# Substitutions in a helical minibinder against a UBC core domain

The target is a UBC core domain-containing protein from Euplotes crassus: MPAAYIRRMNKEMSDLKKSGSADVWFYPTEESLLNYEGFIIGPEGSPFEGGMFNMNITIPNDYPFKPPKLVFTTKIFHPSIDFNTGFISMDILYDQWSPAITVPNVLKLIRDFMACPIGDLFQNMEAKCLYHFDYPRYLEVAKYYTQEYA

The starting design is a 73-residue minibinder: PPRRFRRPPPGPGGEDDERDEDRRDRTTRLARILRARAKKARRFHRKQDREALIEFMQEAYDVILELLRAAAA

Predicted structure:
């Protein structure tokens, strides 16, 4: 019997293809089909506009009952994303995960989160401080890193 | 990186080992093709040629889905 996560990933990929979206993409990188690479196109109107942000995606063996692990591999200056490791502080990747959520959904939600960081969660103190206390400077720095790395 | 692609000689269980090696070789080849496609996607994005990007991604999905369907069979 093929592993249940493979059949789920087949469905999710088929649905992503049908959506016609060019804003998020991912593809398998090894034979177990647990490890993927992907990208998110920076949201229009945000300081990430024009960037292609690469990610590593790891699917657990008991997916979808446990969340995927996603980290940015392209540098991004954002309050809730660790600049050095690409770690993403979002509730849906942890205690708000639901098996109804899919990898394409997560990618699209991260994309929305890039444009509109919500809450007090932070992984980058400099970005958080600029976001709250000097928003024009936040936009300038985030845009600079997008142009330099993405 | 170390050479992982060198084919070992068949052992006592040779046919099963050869099928596993052939599967690994096919998956490695497909992964290389998909990485090359991702690189082209970046190029189309940089040129702001969104129609070319979408078309290219749609073709790449066919490769990805072939791999996933074969693994699910």
């Amino acid at each position: 019997m093929p592993a249940a996560y493979i059949r789920r990933m087949n469905k999710e990929m088929s649905d992503l293809k049908k959506s016609g979206s060019a804003d998020v993409w991912f593809y398998p990188t090894e034979e177990s089909l647990l490890n993927y690479e992907g990208f998110i196109i920076g949201p229009e109107g945000s300081p990430f506009e024009g960037g292609m942000f690469n990610m590593n995606i790891t699917i657990p063996n008991d997916y979808p009952f446990k969340p995927p692990k996603l980290v940015f591999t392209t540098k991004i200056f954002h309050p809730s994303i660790d600049f050095n490791t690409g770690f993403i502080s979002m509730d849906i990747l942890y205690d708000q995960w639901s098996p109804a959520i899919t990898v394409p959904n997560v990618l699209k939600l991260i994309r929305d989160f890039m444009a509109c960081p919500i809450g007090d969660l932070f992984q980058n103190m400099e970005a958080k401080c600029l976001y709250h206390f000097d928003y024009p400077r936040y936009l300038e720095v985030a845009k600079y890193y997008t142009q330099e790395y993405a | 990186p170390p050479r992982r692609f060198r084919r070992p000689p068949p052992g006592p269980g040779g046919e099963d080992d050869e099928r596993d090696e052939d599967r690994r070789d096919r998956t490695t080849r497909l992964a290389r093709i998909l990485r090359a496609r991702a690189k082209k996607a970046r190029r189309f994005h940089r040129k702001q040629d969104r129609e070319a990007l979408i078309e290219f991604m749609q073709e790449a999905y066919d490769v990805i889905l072939e791999l996933l369907r074969a693994a699910a069979a």

The site spans a target helix bearing Met13 and Lys17, a sheet bearing Trp25, Tyr27, Phe39, Ile41 and Met52, and adjoining loops. The binder's first helix crosses the sheet and the loop around target Glu31. Its second runs from target Ala22 over Trp25 and along the target helix.

All structures here are models, and the binding outcomes drawn from them are computed, not measured. Each trial alters the parent, meaning the best design so far, and is compared with it.

## Trial 1

With H45V, computed binding goes up. Binder His45, late in the first helix, rests against target Ile41 and Met52 and hydrogen-bonds to the Gly50 backbone. Valine gives up that bond but keeps the nonpolar contacts and adds target Gly51. Nearby, binder Leu53 reaches target Ile41, and binder Arg46 bonds to the backbone of target Ala150. A compact hydrophobic side chain probably suits this patch better than a polar ring. This variant becomes the parent.

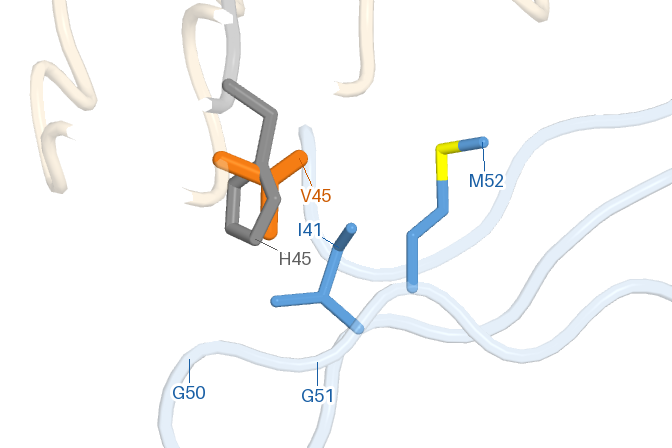
H45V beside Ile41, Gly50, Gly51 and Met52, with the old side chain gray, the new one orange and target residues blue. Each close-up shows one of several predicted models, with close polar atoms joined by dashes; the text follows the consensus of the predictions, so the two can differ.

## Trial 2

R23V + D62K + L68K is predicted to bind far more weakly. In the parent, binder Arg23 only grazes the target, Asp62 forms a salt bridge with target Lys17, and Leu68 lies among target Met9, Asn10, Met13 and Leu33. The variant cannot be placed reliably, so its contacts are unknown. Plausibly, one new lysine repels Lys17 while the other brings charge into a largely nonpolar pocket.

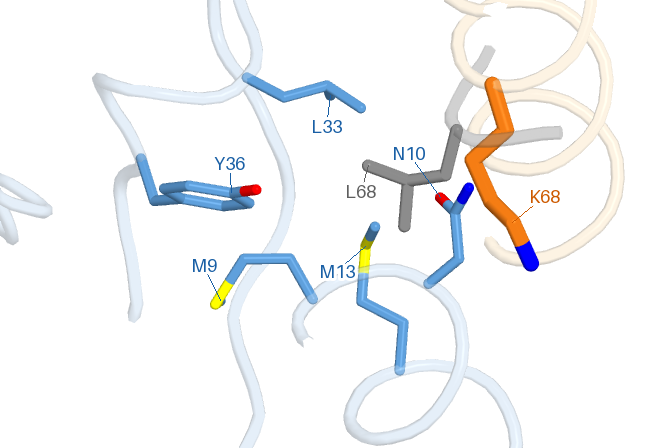
L68K with target Met9, Asn10, Met13, Leu33 and Tyr36.

## Trial 3

Computed binding is essentially unchanged by R24H + R50K + L67V. Binder His24 adds a hydrogen bond to target Glu31. Lys50, at the start of the second helix, preserves the salt bridge to target Asp23 and adds one to Glu44, though it remains near the like charge of target Arg111. Valine at binder position 67 is as marginal a contact as leucine. Extra polar contacts need not bring a net gain, and the parent stays.

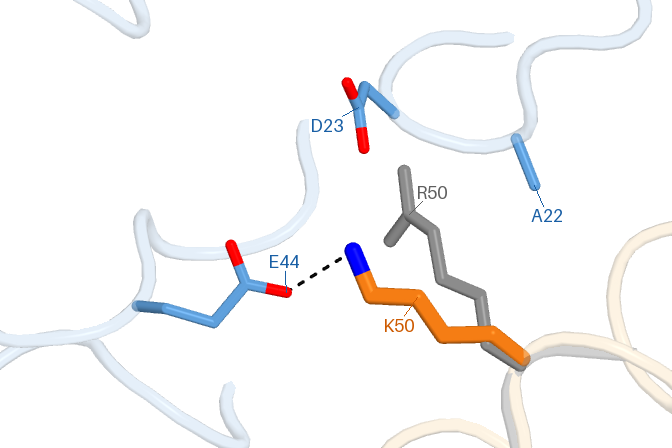
R50K with target Ala22, Asp23 and Glu44.

## Trial 4

L34H + R35M + L65V sends computed binding sharply down. Binder His34 retains the leucine's contact with target Tyr27 and bonds to the Pro28 backbone. However, Met35 loses the arginine's salt bridge to target Glu37, and the shorter Val65 no longer reaches target Met13 or Ser14. The binder settles in a different position, perhaps because both helices lose support at once.

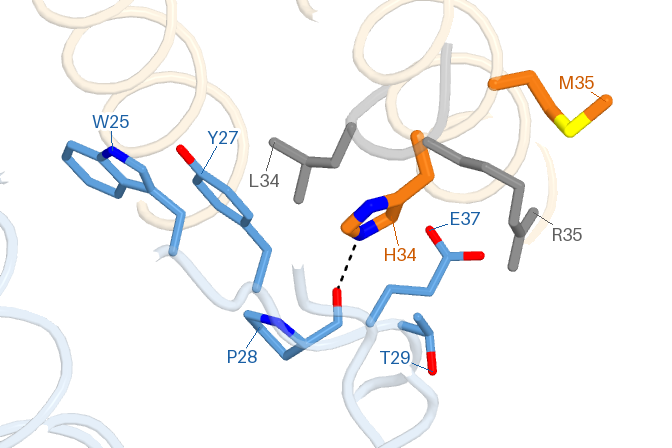
L34H and R35M with target Trp25, Tyr27, Pro28, Thr29 and Glu37.

## Trial 5

A31M + D62H + I64Y also lowers computed binding steeply. Binder Met31 extends from target Thr29 to Glu30, but His62 forfeits the salt bridge to target Lys17. Tyr64 trades the isoleucine's contacts with target Trp25 and Tyr27 for Pro28 and Tyr36. The lost charge pair and the redirected central side chain are both plausible causes.

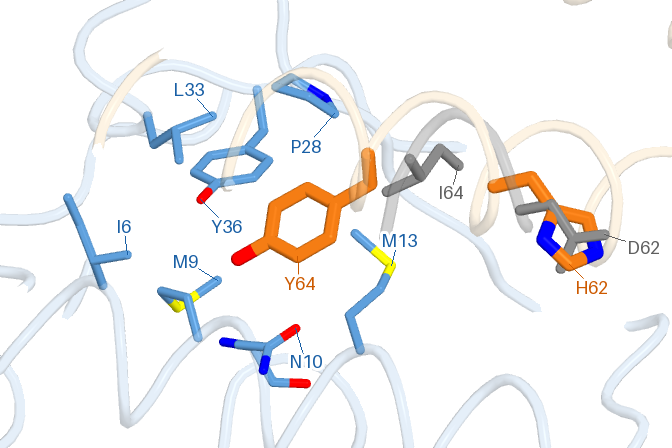
I64Y and D62H with target residues including Met13, Pro28, Leu33 and Tyr36.

## Trial 6

Much weaker binding is predicted for A38E + L53A + L67Y. Binder Ala38 fits against the target's aromatic Trp25, Tyr27 and Phe39. Glutamate there bonds to target Asn54, but leaves Trp25 and Tyr27 and approaches the negative Glu37, a seemingly poor exchange. Binder Ala53 loses hold of target Ala22 and Ile41, Tyr67 finds no lasting partner, and the binder moves on the surface.

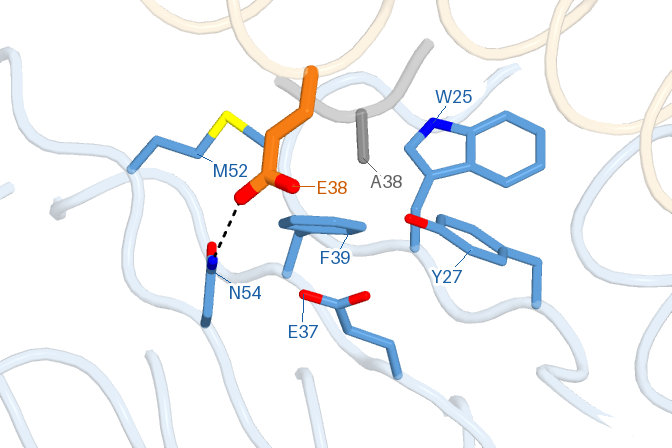
A38E with target Trp25, Tyr27, Glu37, Phe39 and Asn54.

## Trial 7

For A31N + R46K + A72V, computed binding goes down. Binder Asn31 adds a bond to the backbone of target Thr29, Lys46 keeps the bond to target Ala150, and Val72 meets target Ile6 and Arg7. These local changes do not explain the decline. It may reflect losses elsewhere, including the contact between binder Leu53 and target Ile41.

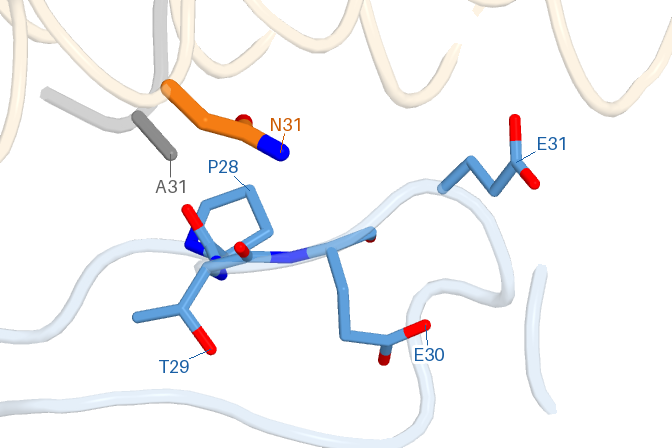
A31N with target Pro28, Thr29, Glu30 and Glu31.

## Trial 8

D62E alone is predicted to weaken binding. Both acids, midway along the binder's second helix, form a salt bridge with target Lys17, so the contacts offer no explanation. Glutamate is longer and more flexible, and may cost more to hold in place. Preserving charge does not guarantee an equivalent residue.

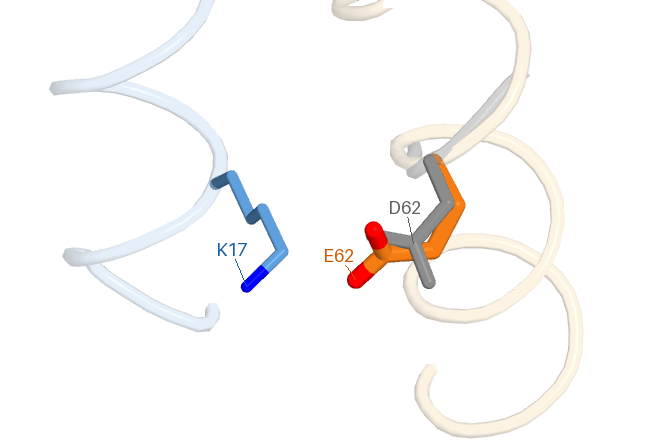
D62E with target Lys17.

## Trial 9

Computed binding falls a long way with R24K + R42M + Y61F. Binder Lys24 still touches target Glu31, and Phe61 keeps the tyrosine's contacts with target Met13, Leu16, Lys17 and Trp25. Met42 stays against target Met52 but loses the arginine's bond to the Ala150 backbone, and binder Arg46 lets go of that backbone too. This lost anchoring may matter, although the missing tyrosine hydroxyl cannot be excluded.

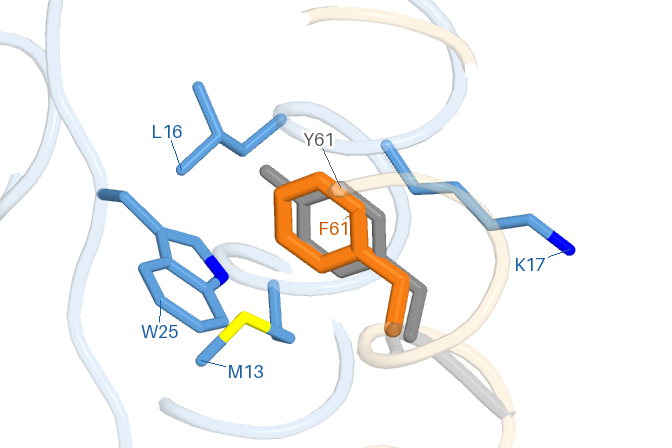
Y61F with target Met13, Leu16, Lys17 and Trp25.

## Trial 10

M57L + A60M + A71L is predicted to bind more tightly. All three lie in the binder's second helix. Leu57 retains the methionine's contacts with target Ala22, Trp25 and Phe39, while Met60 offers Trp25 a larger nonpolar side chain than alanine. Leu71 keeps target Leu33 but leaves Ile6. Binder Leu34 and Ile64 also regain target Pro28. Fuller hydrophobic packing is a reasonable explanation, though no substitution can be credited individually. The three pass into the new parent.

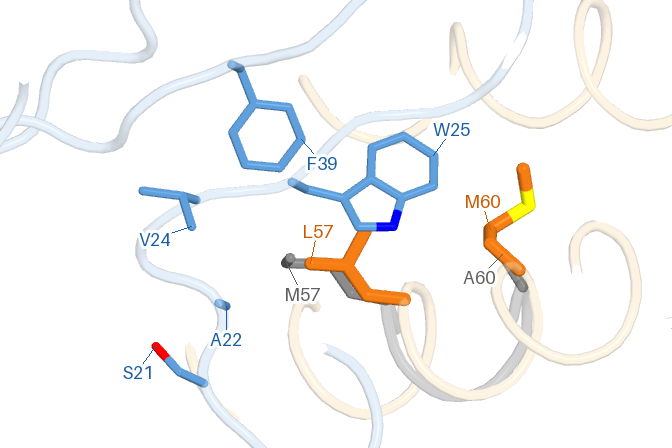
M57L and A60M with target Ala22, Val24, Trp25 and Phe39.

## Trial 11

With L34F + R42W + L65F, computed binding drops heavily. Binder Phe34 keeps target Tyr27 but loses Pro28. Trp42 preserves the arginine's contacts, and Phe65 spreads from target Met13 to Ser14 and Lys17. Meanwhile binder Ala38 parts from target Trp25. The bulky rings may keep the helices from seating closely, despite the added contacts.

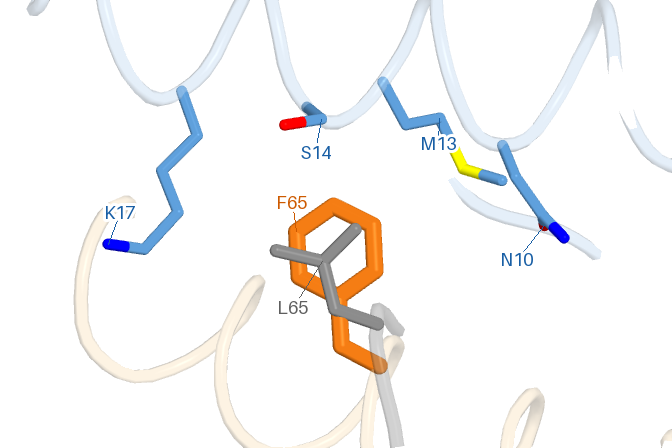
L65F with target Asn10, Met13, Ser14 and Lys17.

## Trial 12

R50A + L67F + L71Q is predicted to bind much more weakly. Binder Ala50 cannot replace the arginine's salt bridge to target Asp23. Phe67 meets target Leu33, where the leucine only brushed Pro28, and Gln71 sets a polar amide against that same nonpolar Leu33. The missing charge and the added polarity are the likelier liabilities.

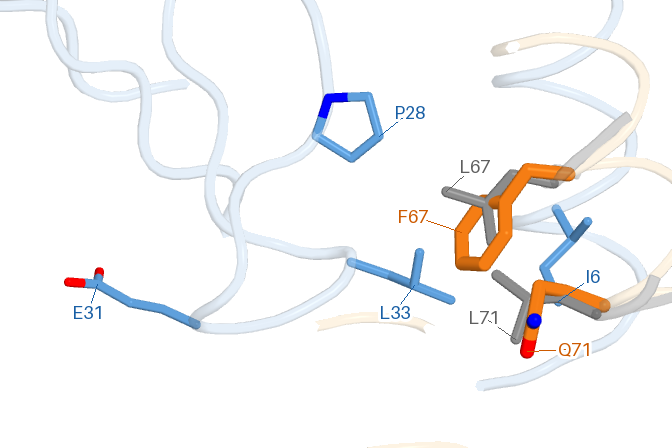
L71Q and L67F with target Ile6, Pro28, Glu31 and Leu33.

## Trial 13

R7L + A31L + L67F raises computed binding. Binder position 7, in a loop, has no persistent target contact with either residue. Leu31 reaches target Thr29 and Glu30, which the parent's alanine misses, and Phe67 lies against target Pro28 and Glu31. Both helices now cover this loop, which may account for the gain. Phe67 also appears in trial 12, suggesting that the decline there arises from its companions or their combination with it. This design takes over as parent.

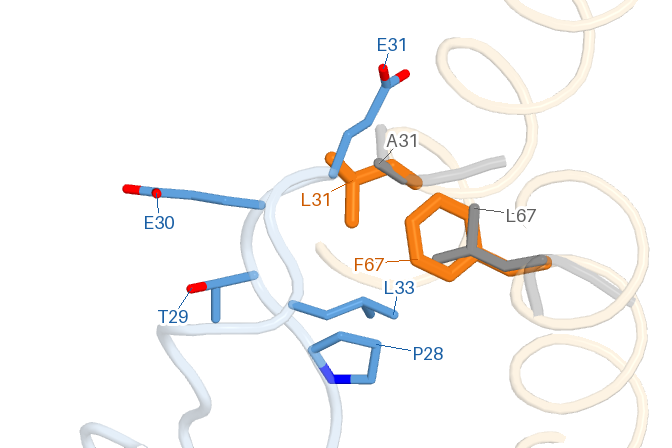
A31L and L67F with target Pro28, Thr29, Glu30, Glu31 and Leu33.

## Trial 14

Computed binding goes down with P8N + I64L + L68Q. Binder position 8 remains out of contact. Leu64 keeps target Met13 and Pro28 but loses Trp25 and Tyr27, as tyrosine does in trial 5, which suggests that isoleucine's shape fits the aromatic pair. Binder Gln68 hydrogen-bonds to target Asn10 but gives up Leu33, and binder Thr28 loses its bonds to target Glu31.

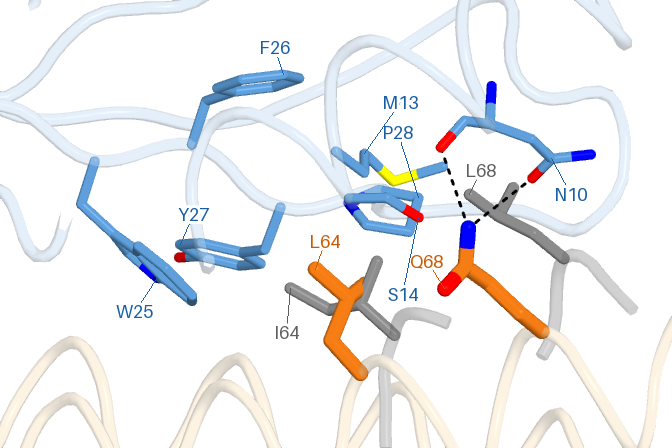
I64L and L68Q with target Asn10, Met13, Trp25, Tyr27 and Pro28.

## Trial 15

The single substitution L53F gives weaker predicted binding. Binder Leu53 touches target Ala22, and the ring adds Phe39 and Ile41. Farther away, binder Arg35 leaves target Thr29, and the backbone of binder Thr28 loses its bond to target Glu31. The larger side chain may gain local contact by disturbing the fit of the other helix.

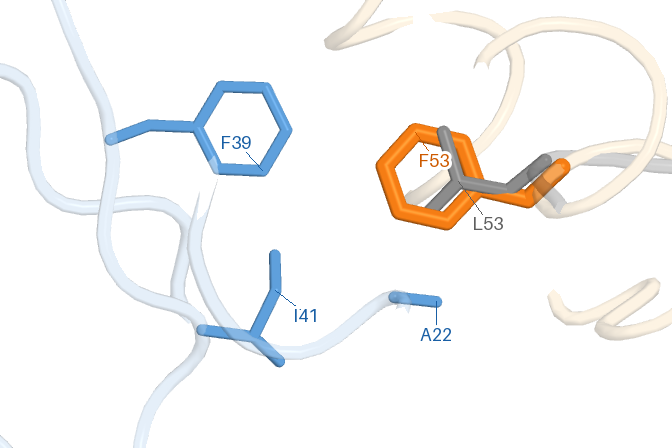
L53F with target Ala22, Phe39 and Ile41.

## Trial 16

T28K + Q48G + I64L is predicted to bind more weakly. Binder Lys28 scarcely reaches target Glu31 despite its opposite charge, whereas threonine hydrogen-bonds to it. Position 48, in the binder's connecting loop, stays clear of the target. Leu64 again loses target Trp25 and Tyr27, and binder Tyr61 and Leu65 slip off target Met13. The repeated pattern supports isoleucine at 64 without isolating its effect.

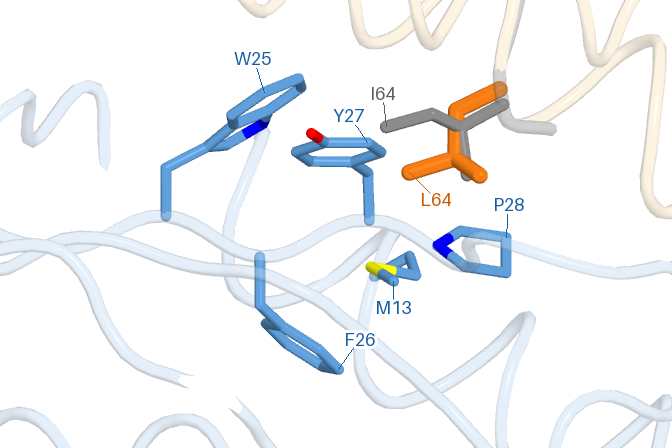
I64L with target Met13, Trp25, Phe26, Tyr27 and Pro28.

## Trial 17

P8N + E18P + L53F lowers computed binding. Binder positions 8 and 18 do not engage the target before or after, although proline could disturb the first helix. Phe53 again adds target Phe39 and Ile41, while binder Leu34 and Arg35 lose target Tyr27 and Thr29, respectively. Given trial 15, L53F may be enough to explain the result.

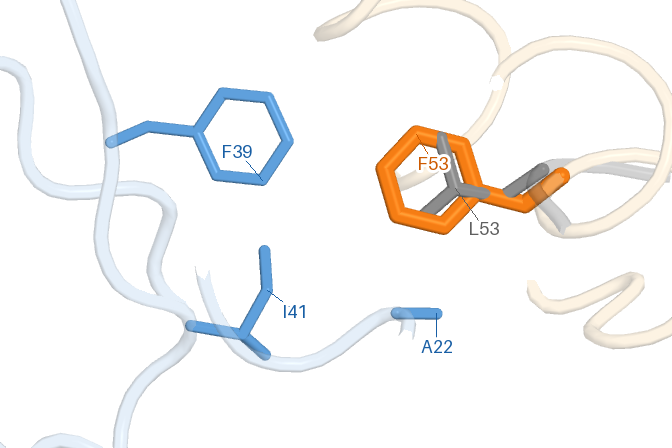
L53F with target Ala22, Phe39 and Ile41.

## Trial 18

D20E leaves computed binding about level. Neither acid, early in the binder's first helix, maintains contact with the target. The same exchange is costly at position 62, so its effect appears to depend on location. The parent is retained.

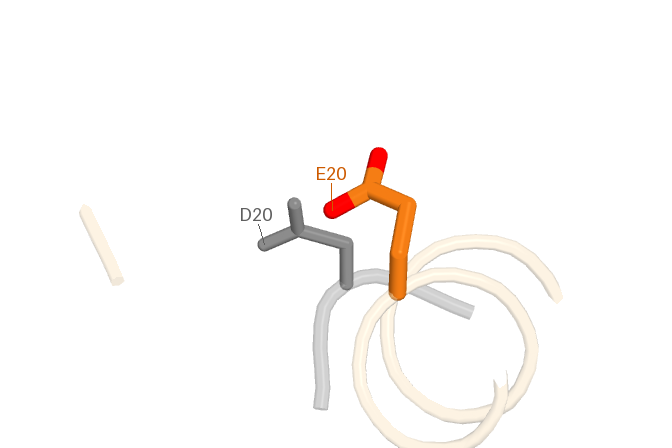
D20E, with no target residue near enough to be drawn.

## Trial 19

A large fall in computed binding follows R50Y + L57F + F67K. Binder Tyr50 loses the salt bridge to target Asp23, as alanine does in trial 12. Phe57 keeps target Trp25 and Phe39 but misses Ala22, and Lys67 abandons target Pro28 and Glu31. Binder Thr27 and Thr28 also lose their bonds to Glu31. A restored salt bridge from binder Arg35 to target Glu37 apparently cannot compensate.

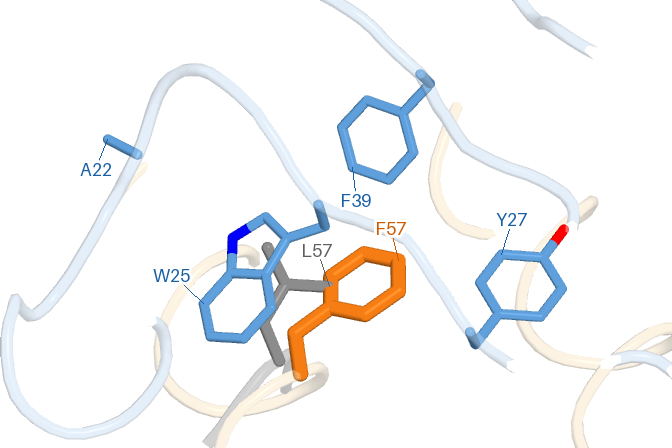
L57F with target Ala22, Trp25, Tyr27 and Phe39.

## The resulting design

The best design is that of trial 13, carrying R7L + A31L + H45V + M57L + A60M + L67F + A71L. Its interface is modeled with confidence, and it is predicted to bind far more tightly than the starting design.

Its sequence is: PPRRFRLPPPGPGGEDDERDEDRRDRTTRLLRILRARAKKARRFVRKQDREALIEFLQEMYDVILEFLRALAA

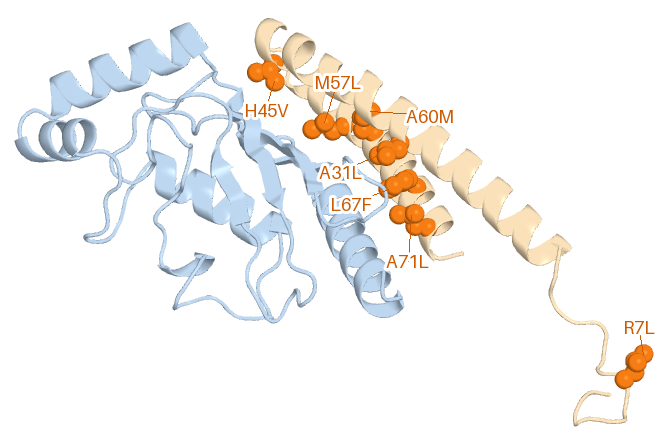
The final complex, with the target pale blue, the binder pale orange and side chains that differ from the start as orange spheres.

## What this target wants from a binder

The predictions favor a closely fitted nonpolar center around target Trp25, Tyr27 and Met13, supplied by binder Leu34, a small Ala38, Leu57, Met60, Tyr61, a branched Ile64 and Leu65. Around it, they favor binder Val45 on target Ile41 and Met52, Leu53 on target Ala22, Leu31 and Phe67 over the target's Pro28 to Glu31 loop, and Leu68 and Leu71 on target Leu33.

At the rim, the favored designs pair binder Asp62 with target Lys17 and a positive residue at binder position 50 with target Asp23. They also hydrogen-bond binder Thr27 and Thr28 to target Glu31, and binder Arg42 to the target's Ala150 backbone.

The predictions argue against charged or polar groups at binder positions 38, 68 and 71, extra aromatic bulk in already fitted positions, and loss of the rim's salt bridges. Most of these preferences come from combined substitutions and remain tentative. The cleanest evidence concerns binder positions 45, 53 and 62, where computed binding favors valine over histidine, leucine over phenylalanine and aspartate over glutamate.